# Mutational analysis of a minibinder against a Cajanus cajan gag domain protein

The target is a retrotransposon gag domain-containing protein from Cajanus cajan.

Target sequence, possibly a single domain: MNCLDNQKVNYAVFMLVGEAEYWWDSTRRLLEGGGIIITWEVFRAKFFEKYFPNDVRRAKEIEFMQLKQGNMTVGEYASKFEELGKYNSTFFYHPDERMKCIKFEDGLRPELRKAVGILEISDFPTLIHKCN

Starting binder sequence: MLTERQRERKARFEELLAQQDDESIEAPREALRLYKEARAAIGDNGPPDVIEDLELSIEFQREFIERREAERAAR

Computed backbone of the complex, before any changes:
């Protein structure tokens, strides 16, 4: 229904080449057959799955789940956290800020994790500020 | 320097774009952003052929958007 959504999907599909064109044709038919409306968000999610083969995507998801601050500064850790977080669709497309904060806190060095964890922060920028 | 596979993809891409009559710039910009996000997320350690395809698509989309922006500015 959104004209801009339809235009965005159309342009992104035009940029698909080779087997990716056939992939989208098949994926679209499956989604529509299941009663799913193709919005920009739906297309983006499937596009992301297509371009990150399961083993590559899984490796990045594991790296994110295992990410710890270690010897990094808070700034370095936060940058890497956001970079790797793109591979987790829960954080990327349907963000739960509180869950994002909890995951970040779990990776902090123990002293800092304890200090900020009791604050139960639900706003990621605020959490980063408090860690500094 | 493009390989034969890359030249073939570029020619096909340009053929598809030539069928476009839409002068809107916002939708192409959002599509480019999606491809850039995918390229950034896969990083340098992803499959080489996927990286190559994404980088070529990004380059072609950027060239298309720049051309359309220049055409709009000239009006």
């Amino acid at each position: 229904m959104n004209c801009l959504d339809n235009q965005k999907v159309n342009y992104a599909v035009f940029m698909l080449v080779g087997e990716a064109e056939y992939w989208w044709d098949s994926t679209r038919r499956l989604l529509e057959g299941g009663g799913i409306i193709i919005t920009w968000e739906v297309f983006r999610a499937k596009f992301f799955e297509k371009y990150f083969p399961n083993d590559v995507r899984r490796a990045k998801e594991i790296e994110f789940m295992q990410l710890k601050q270690g010897n990094m500064t808070v700034g370095e850790y936060a940058s890497k956290f956001e970079e790797l977080g793109k591979y987790n669709s829960t954080f990327f497309y349907h963000p739960d800020e509180r869950m994002k904060c909890i995951k970040f806190e779990d990776g902090l060095r123990p002293e800092l994790r304890k200090a900020v964890g009791i604050l139960e922060i639900s706003d990621f920028p605020t959490l980063i500020h408090k860690c500094n | 320097m493009l390989t034969e596979r890359q030249r073939e993809r570029k020619a096909r891409f340009e053929e598809l774009l030539a069928q476009q009559d839409d002068e809107s710039i916002e939708a192409p910009r959002e599509a480019l952003r999606l491809y850039k996000e995918a390229r950034a997320a896969i990083g340098d350690n992803g499959p080489p052929d996927v990286i190559e395809d994404l980088e070529l698509s990004i380059e072609f989309q950027r060239e298309f958007i720049e051309r359309r922006e220049a055409e709009r500015a000239a009006r």

All structures and binding effects described here are computed predictions, not laboratory measurements.

## 1. L16D and S57F

Together, L16D and S57F are predicted to leave binding about unchanged. In binder helix 1, Leu16 rests on target Phe14, whereas Asp16 finds no lasting partner. In helix 3, Ser57 hydrogen bonds to the target Met15 backbone, while Phe57 instead spreads over target Leu16, Val17, Ala20, Phe47 and Tyr51. Among other shifts, binder Tyr35 loses its hydrogen bonds to the backbone of target Met15 and Leu16. The added hydrophobic packing may offset these losses. The starting design remains the current lead.

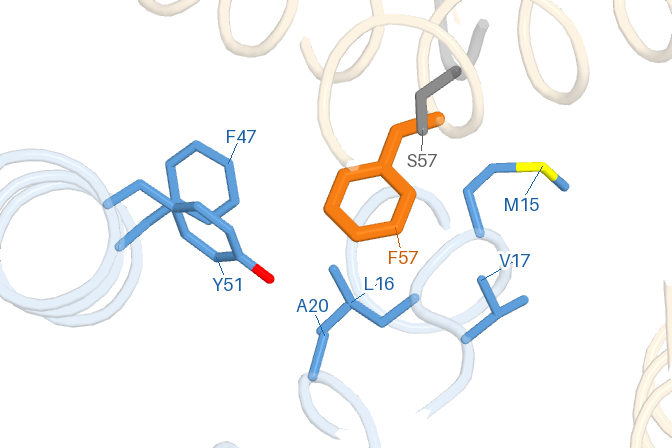
S57F with target Met15, Leu16, Val17, Ala20, Phe47 and Tyr51, showing the old side chain in gray, the new in orange and target residues in blue. Each close-up shows one of several predicted models, with close polar atoms joined by dashes; the text goes by what most predictions agree on, which may be fewer bonds.

## 2. E26F

The E26F mutation is computed to be neutral. Glu26, in binder helix 2, only grazes target Leu4, and Phe26 makes no persistent contact. An aromatic ring presumably adds little without a surface to bury against, and it is not kept.

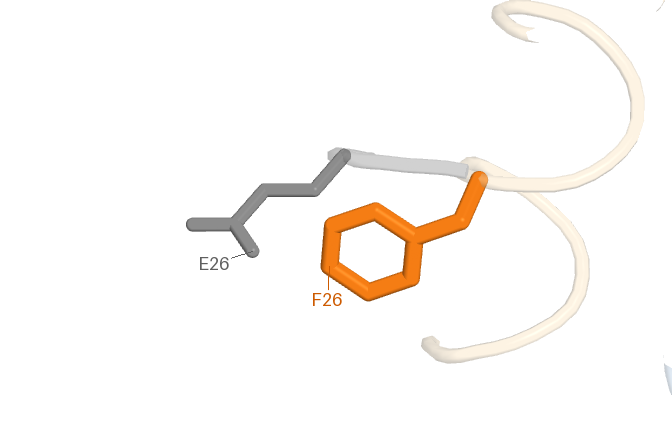
E26F, with the old binder superimposed on the new pose and no target residue near enough to draw.

## 3. E4P and A41K

The double mutant E4P/A41K is predicted to improve binding. In binder helix 2, Lys41 preserves the alanine's contact with target Phe52 and adds a salt bridge to target Asp55. Lysine suits such a site, since its aliphatic stem can lie along a ring while its amine reaches a carboxylate. Position 4, early in helix 1, has no stable target contact as either residue. The salt bridge is the likelier cause, although neither mutation is tested alone. This mutant becomes the current lead.

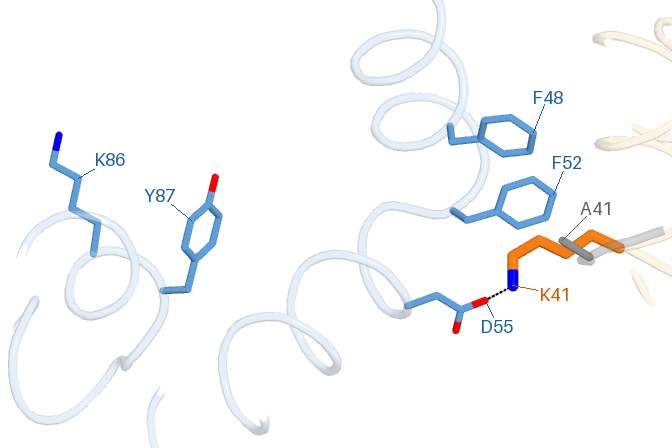
A41K with target Phe48, Phe52, Asp55, Lys86 and Tyr87.

## 4. Y35F

Predicted binding is essentially the same with Y35F. In binder helix 2, Tyr35 hydrogen bonds to the backbone of target Ala12, Met15 and Leu16. Phe35 cannot form these bonds, but still lies against target Ala12, Met15 and Phe47, as well as Leu16. The ring therefore appears to matter more than the hydroxyl. The current lead retains tyrosine.

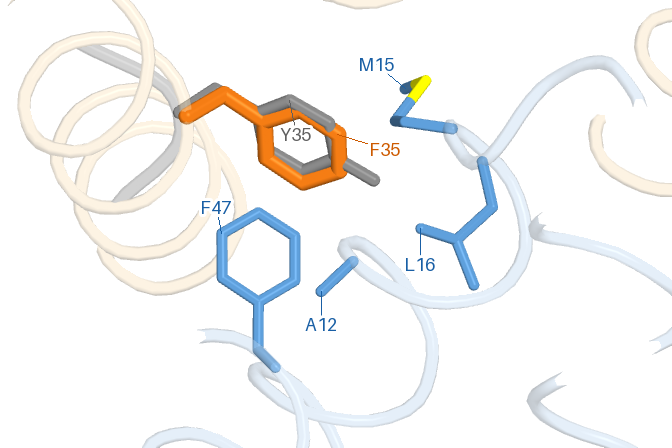
Y35F with target Ala12, Met15, Leu16 and Phe47.

## 5. R5K

R5K is computed to be favorable. Neither arginine nor lysine at this helix 1 position engages the target steadily, so direct contacts do not explain the gain. Elsewhere, binder loop residue Asp22 gains packing against target Gln7 and Tyr11 and a hydrogen bond to Tyr11, while binder Leu54 loses contact with target Tyr51. A small shift in pose may be involved. The mutation is carried forward.

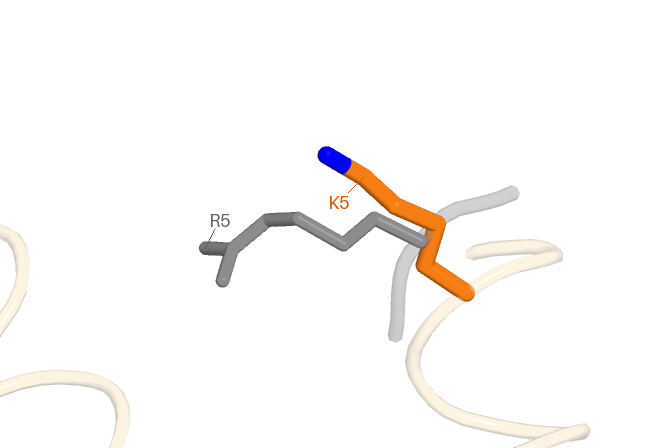
R5K, with no target residue close enough to be shown.

## 6. R9W

The R9W mutation is predicted to impair binding severely. Arg9, in binder helix 1, lies against target Val17. The mutant cannot be placed reliably on the target, so its contacts are unknown. A rigid indole may not fit where the flexible, charged arginine does, but this is conjecture. Arg9 stays.

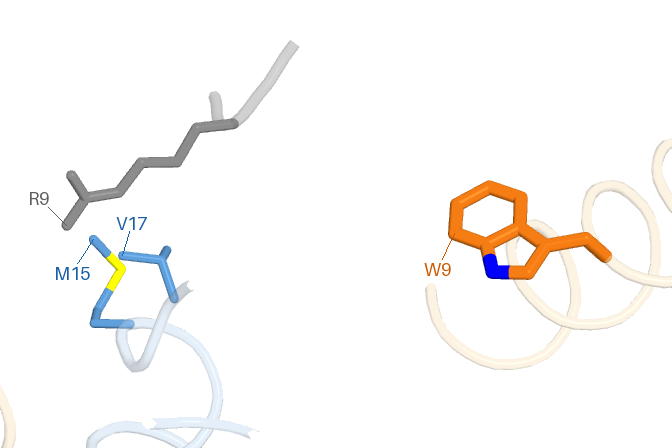
R9W, with the mutant superimposed on the earlier design's pose beside target Met15 and Val17.

## 7. S24D

S24D is computed to be unfavorable. Ser24 sits in the binder loop between helices 1 and 2 and only brushes target Leu4 and Gln7. Asp24 is similarly peripheral, also skimming target Tyr11. However, binder Asp22 loses its contact with target Gln7 and its hydrogen bond to Tyr11, and binder Glu26 parts from target Leu4. Another carboxylate in this acidic stretch may disturb the loop's shape. The current lead is unchanged.

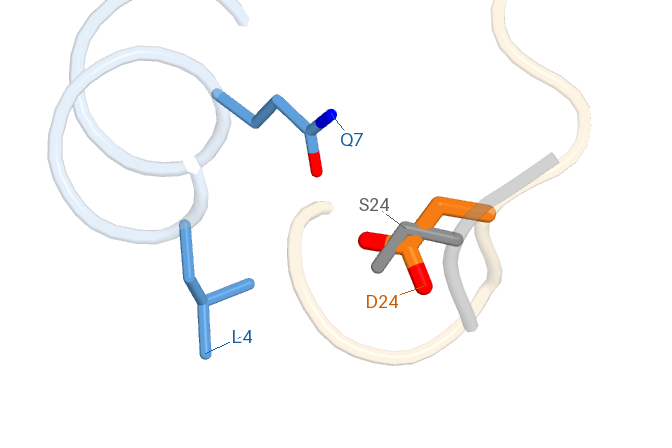
S24D with target Leu4 and Gln7.

## 8. S57A and R72Q

Combining S57A with R72Q has little predicted effect on binding. Both lie in binder helix 3. Ala57 still touches target Met15 but lacks the serine's hydrogen bond to its backbone, and position 72 has no lasting contact before or after. Binder Gln61 gains a hydrogen bond to the target Tyr11 backbone, so the serine's bond may be either dispensable or compensated. Neither mutation is adopted.

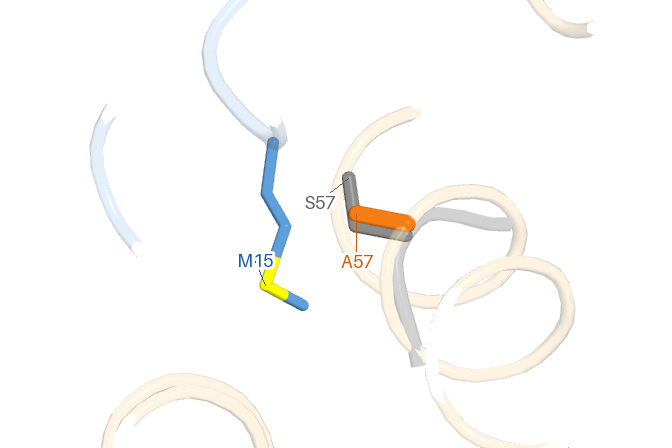
S57A with target Met15.

## 9. Q61L

Q61L is predicted to improve binding. Both residues meet target Met15 from binder helix 3, but leucine offers a wholly nonpolar side chain, probably a better match for methionine than an amide. Binder Arg9 gains a hydrogen bond to the target Met15 backbone, while binder Ser57 and Tyr35 lose theirs to the backbone of target Met15 and Leu16, respectively. Leu61 joins the current lead.

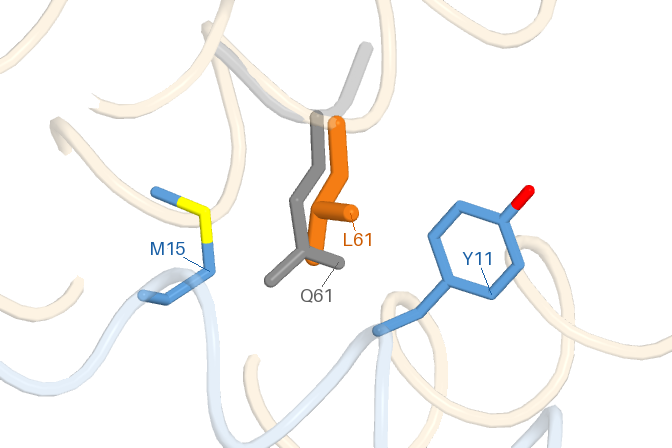
Q61L with target Tyr11 and Met15.

## 10. A27Q

The A27Q mutant is computed to be unfavorable. Ala27, near the start of binder helix 2, nestles against target Gln7, Lys8 and Tyr11. Gln27 keeps these neighbors and reaches target Leu4, which in turn loses contact with binder Glu26. The longer side chain probably crowds a site where the helices approach closely. Alanine is retained.

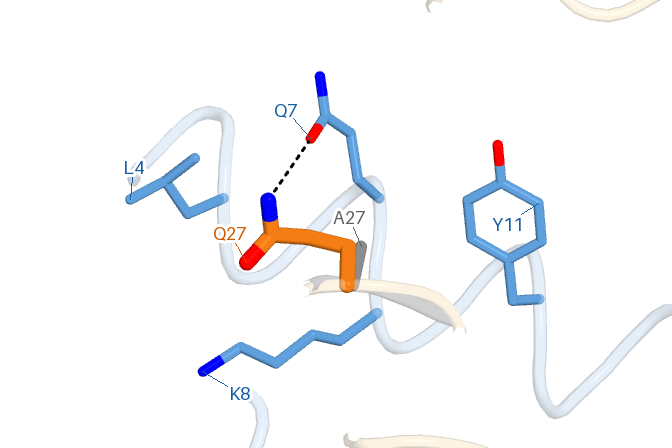
A27Q with target Leu4, Gln7, Lys8 and Tyr11.

## 11. P28E

P28E is predicted to impair binding greatly. Pro28, in binder helix 2, sits against target Tyr11, and Glu28 maintains that contact while adding a hydrogen bond. Other contacts rearrange: binder Arg9 trades its bond to the target Met15 backbone for a salt bridge with target Glu21, and binder Gln20 and Asp22 separate from target Phe14 and Gln7, respectively. Partly burying a charge, or losing the proline's restraint on the nearby loop, may outweigh the new polar interactions. The mutant is set aside.

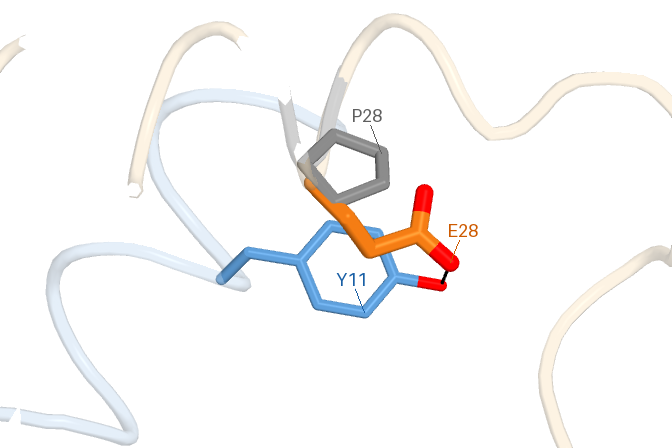
P28E with target Tyr11.

## 12. E30T

With E30T, computed binding hardly changes. Glu30, in binder helix 2, lies along target Lys8, and Thr30 touches both Lys8 and target Trp40. The negative charge thus seems unnecessary despite the neighboring lysine, and the added contact brings no evident benefit. The current lead keeps Glu30.

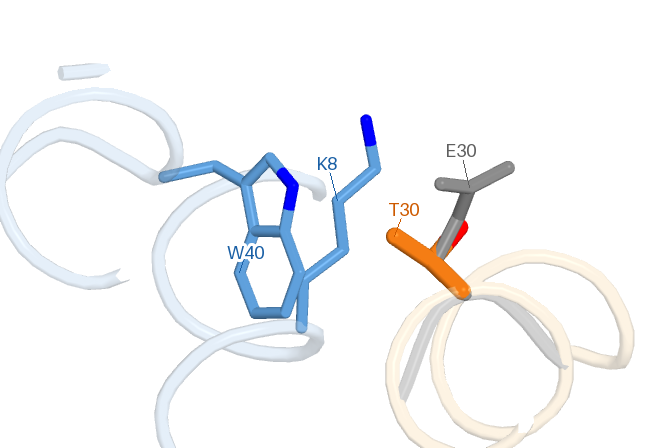
E30T with target Lys8 and Trp40.

## 13. Y35M

Y35M is computed to be unfavorable. Binder Met35 still contacts target Ala12 and Met15, but lacks the tyrosine's hydrogen bond to the Ala12 backbone and its packing against target Phe47. Because phenylalanine is tolerated here in an earlier lead, loss of the aromatic ring is the more plausible cause. Tyr35 is kept.

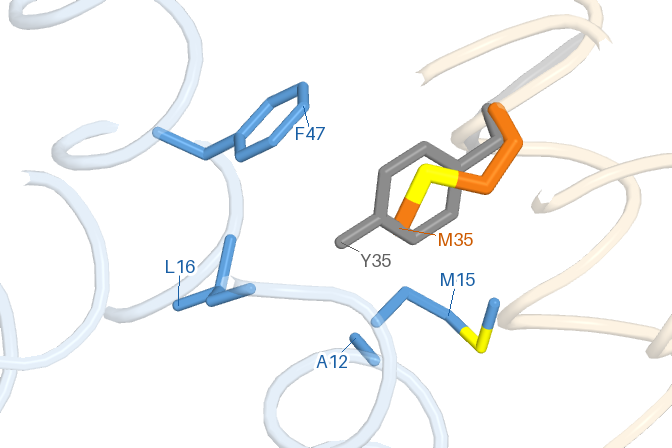
Y35M with target Ala12, Met15, Leu16 and Phe47.

## 14. L16V

No appreciable change in binding is predicted for L16V. Valine, like leucine, reaches target Phe14 from binder helix 1, although binder Phe60 loses touch with target Met15. A smaller aliphatic group apparently suffices here. The mutation is not carried forward.

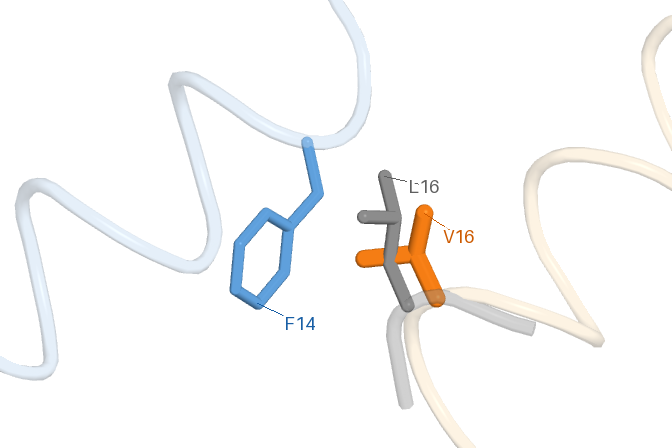
L16V with target Phe14.

## 15. A27L and E30N

The pair A27L and E30N is computed to be strongly unfavorable. In binder helix 2, Leu27 retains the contacts with target Gln7, Lys8 and Tyr11, and Asn30 touches target Trp40 in addition to Lys8. Meanwhile, binder Asp22, Glu26 and Phe64 disengage from target Gln7, Leu4 and Tyr11, respectively. The A27Q and E30T results suggest that bulk at position 27 pries this region apart, but a contribution from Asn30 cannot be excluded. The current lead stands.

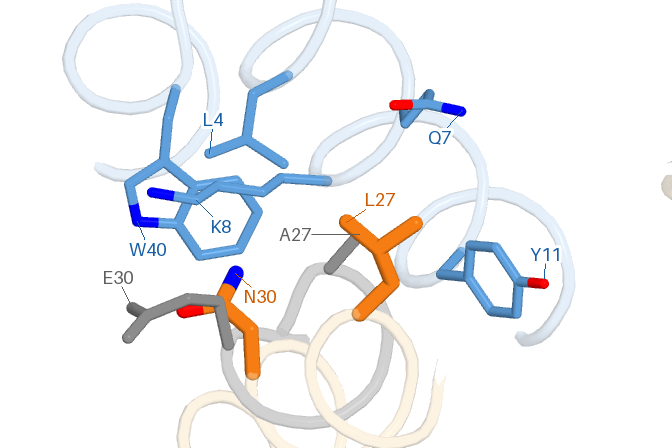
A27L and E30N with target Leu4, Gln7, Lys8, Tyr11 and Trp40.

## 16. S57N

S57N is predicted to be neutral for binding. In the current lead, Ser57 only rests against target Met15, and Asn57 does likewise, while binder Arg9 loses its hydrogen bond to that residue's backbone. Together with the earlier double mutants, this suggests a permissive position. Serine remains.

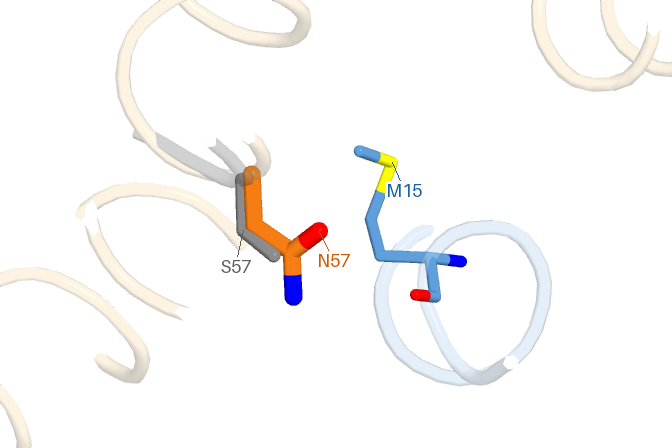
S57N with target Met15.

## 17. S24W

The S24W mutation is predicted to impair binding markedly. Binder Trp24 finds no stable partner in place of the serine's glancing contacts with target Leu4 and Gln7. In the same loop, Gln20 no longer packs against target Phe14, nor Asp22 against target Gln7 and Tyr11. As with S24D, replacing serine appears to unsettle the loop that positions these residues. The mutant is discarded.

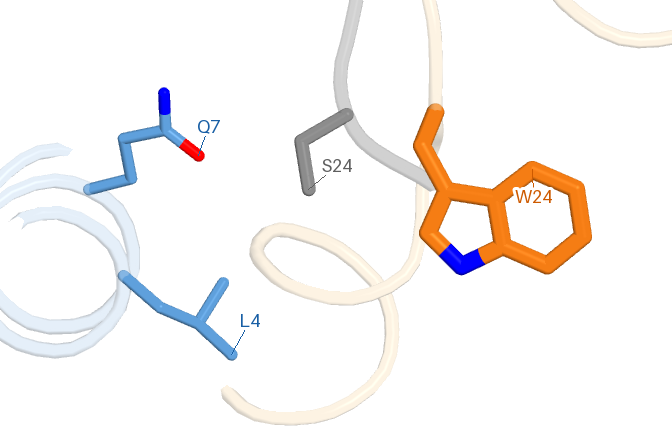
S24W with target Leu4 and Gln7.

## Final design and target preferences

The best design carries E4P, R5K, A41K and Q61L. It is predicted to bind far better than the starting design, and its interface is modelled with confidence.

Final binder sequence: MLTPKQRERKARFEELLAQQDDESIEAPREALRLYKEARAKIGDNGPPDVIEDLELSIEFLREFIERREAERAAR

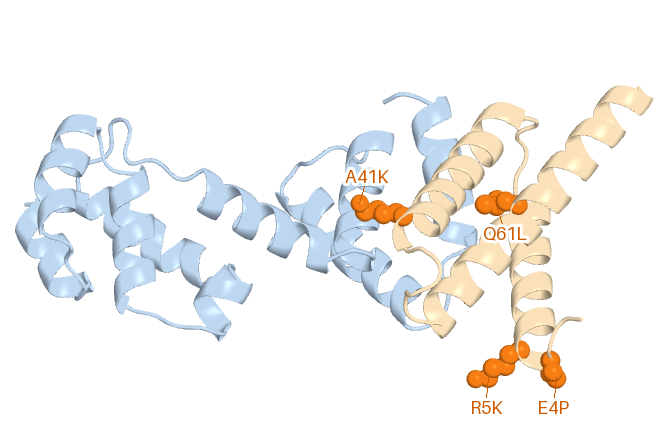
The whole final complex, with the target in pale blue, the binder in pale orange and side chains that differ from the start as orange spheres.

The predictions favor a largely nonpolar interface built around binder helix 2. They prefer a small alanine at position 27 and proline at 28 against target Tyr11, and an aromatic ring at 35 against target Ala12, Met15 and Phe47. Binder Leu34, though never varied, fills a patch formed by target Trp40, Phe43, Arg44, Phe47 and Phe48. Lysine at 41, paired with target Asp55, is probably beneficial. On the flanking helices, leucine is favored over glutamine at 61 beside target Met15, and lysine over arginine at 5 for reasons that remain unclear.

Binder positions 16, 30 and 57 tolerate the substitutions tried. The predictions disfavor larger residues at 24 and 27, glutamate at 28, methionine at 35 and tryptophan in place of Arg9. Several of these mutants lose contacts between the binder loop and target Gln7, Tyr11 or Phe14, so preserving that loop's fit appears more valuable than adding a contact nearby.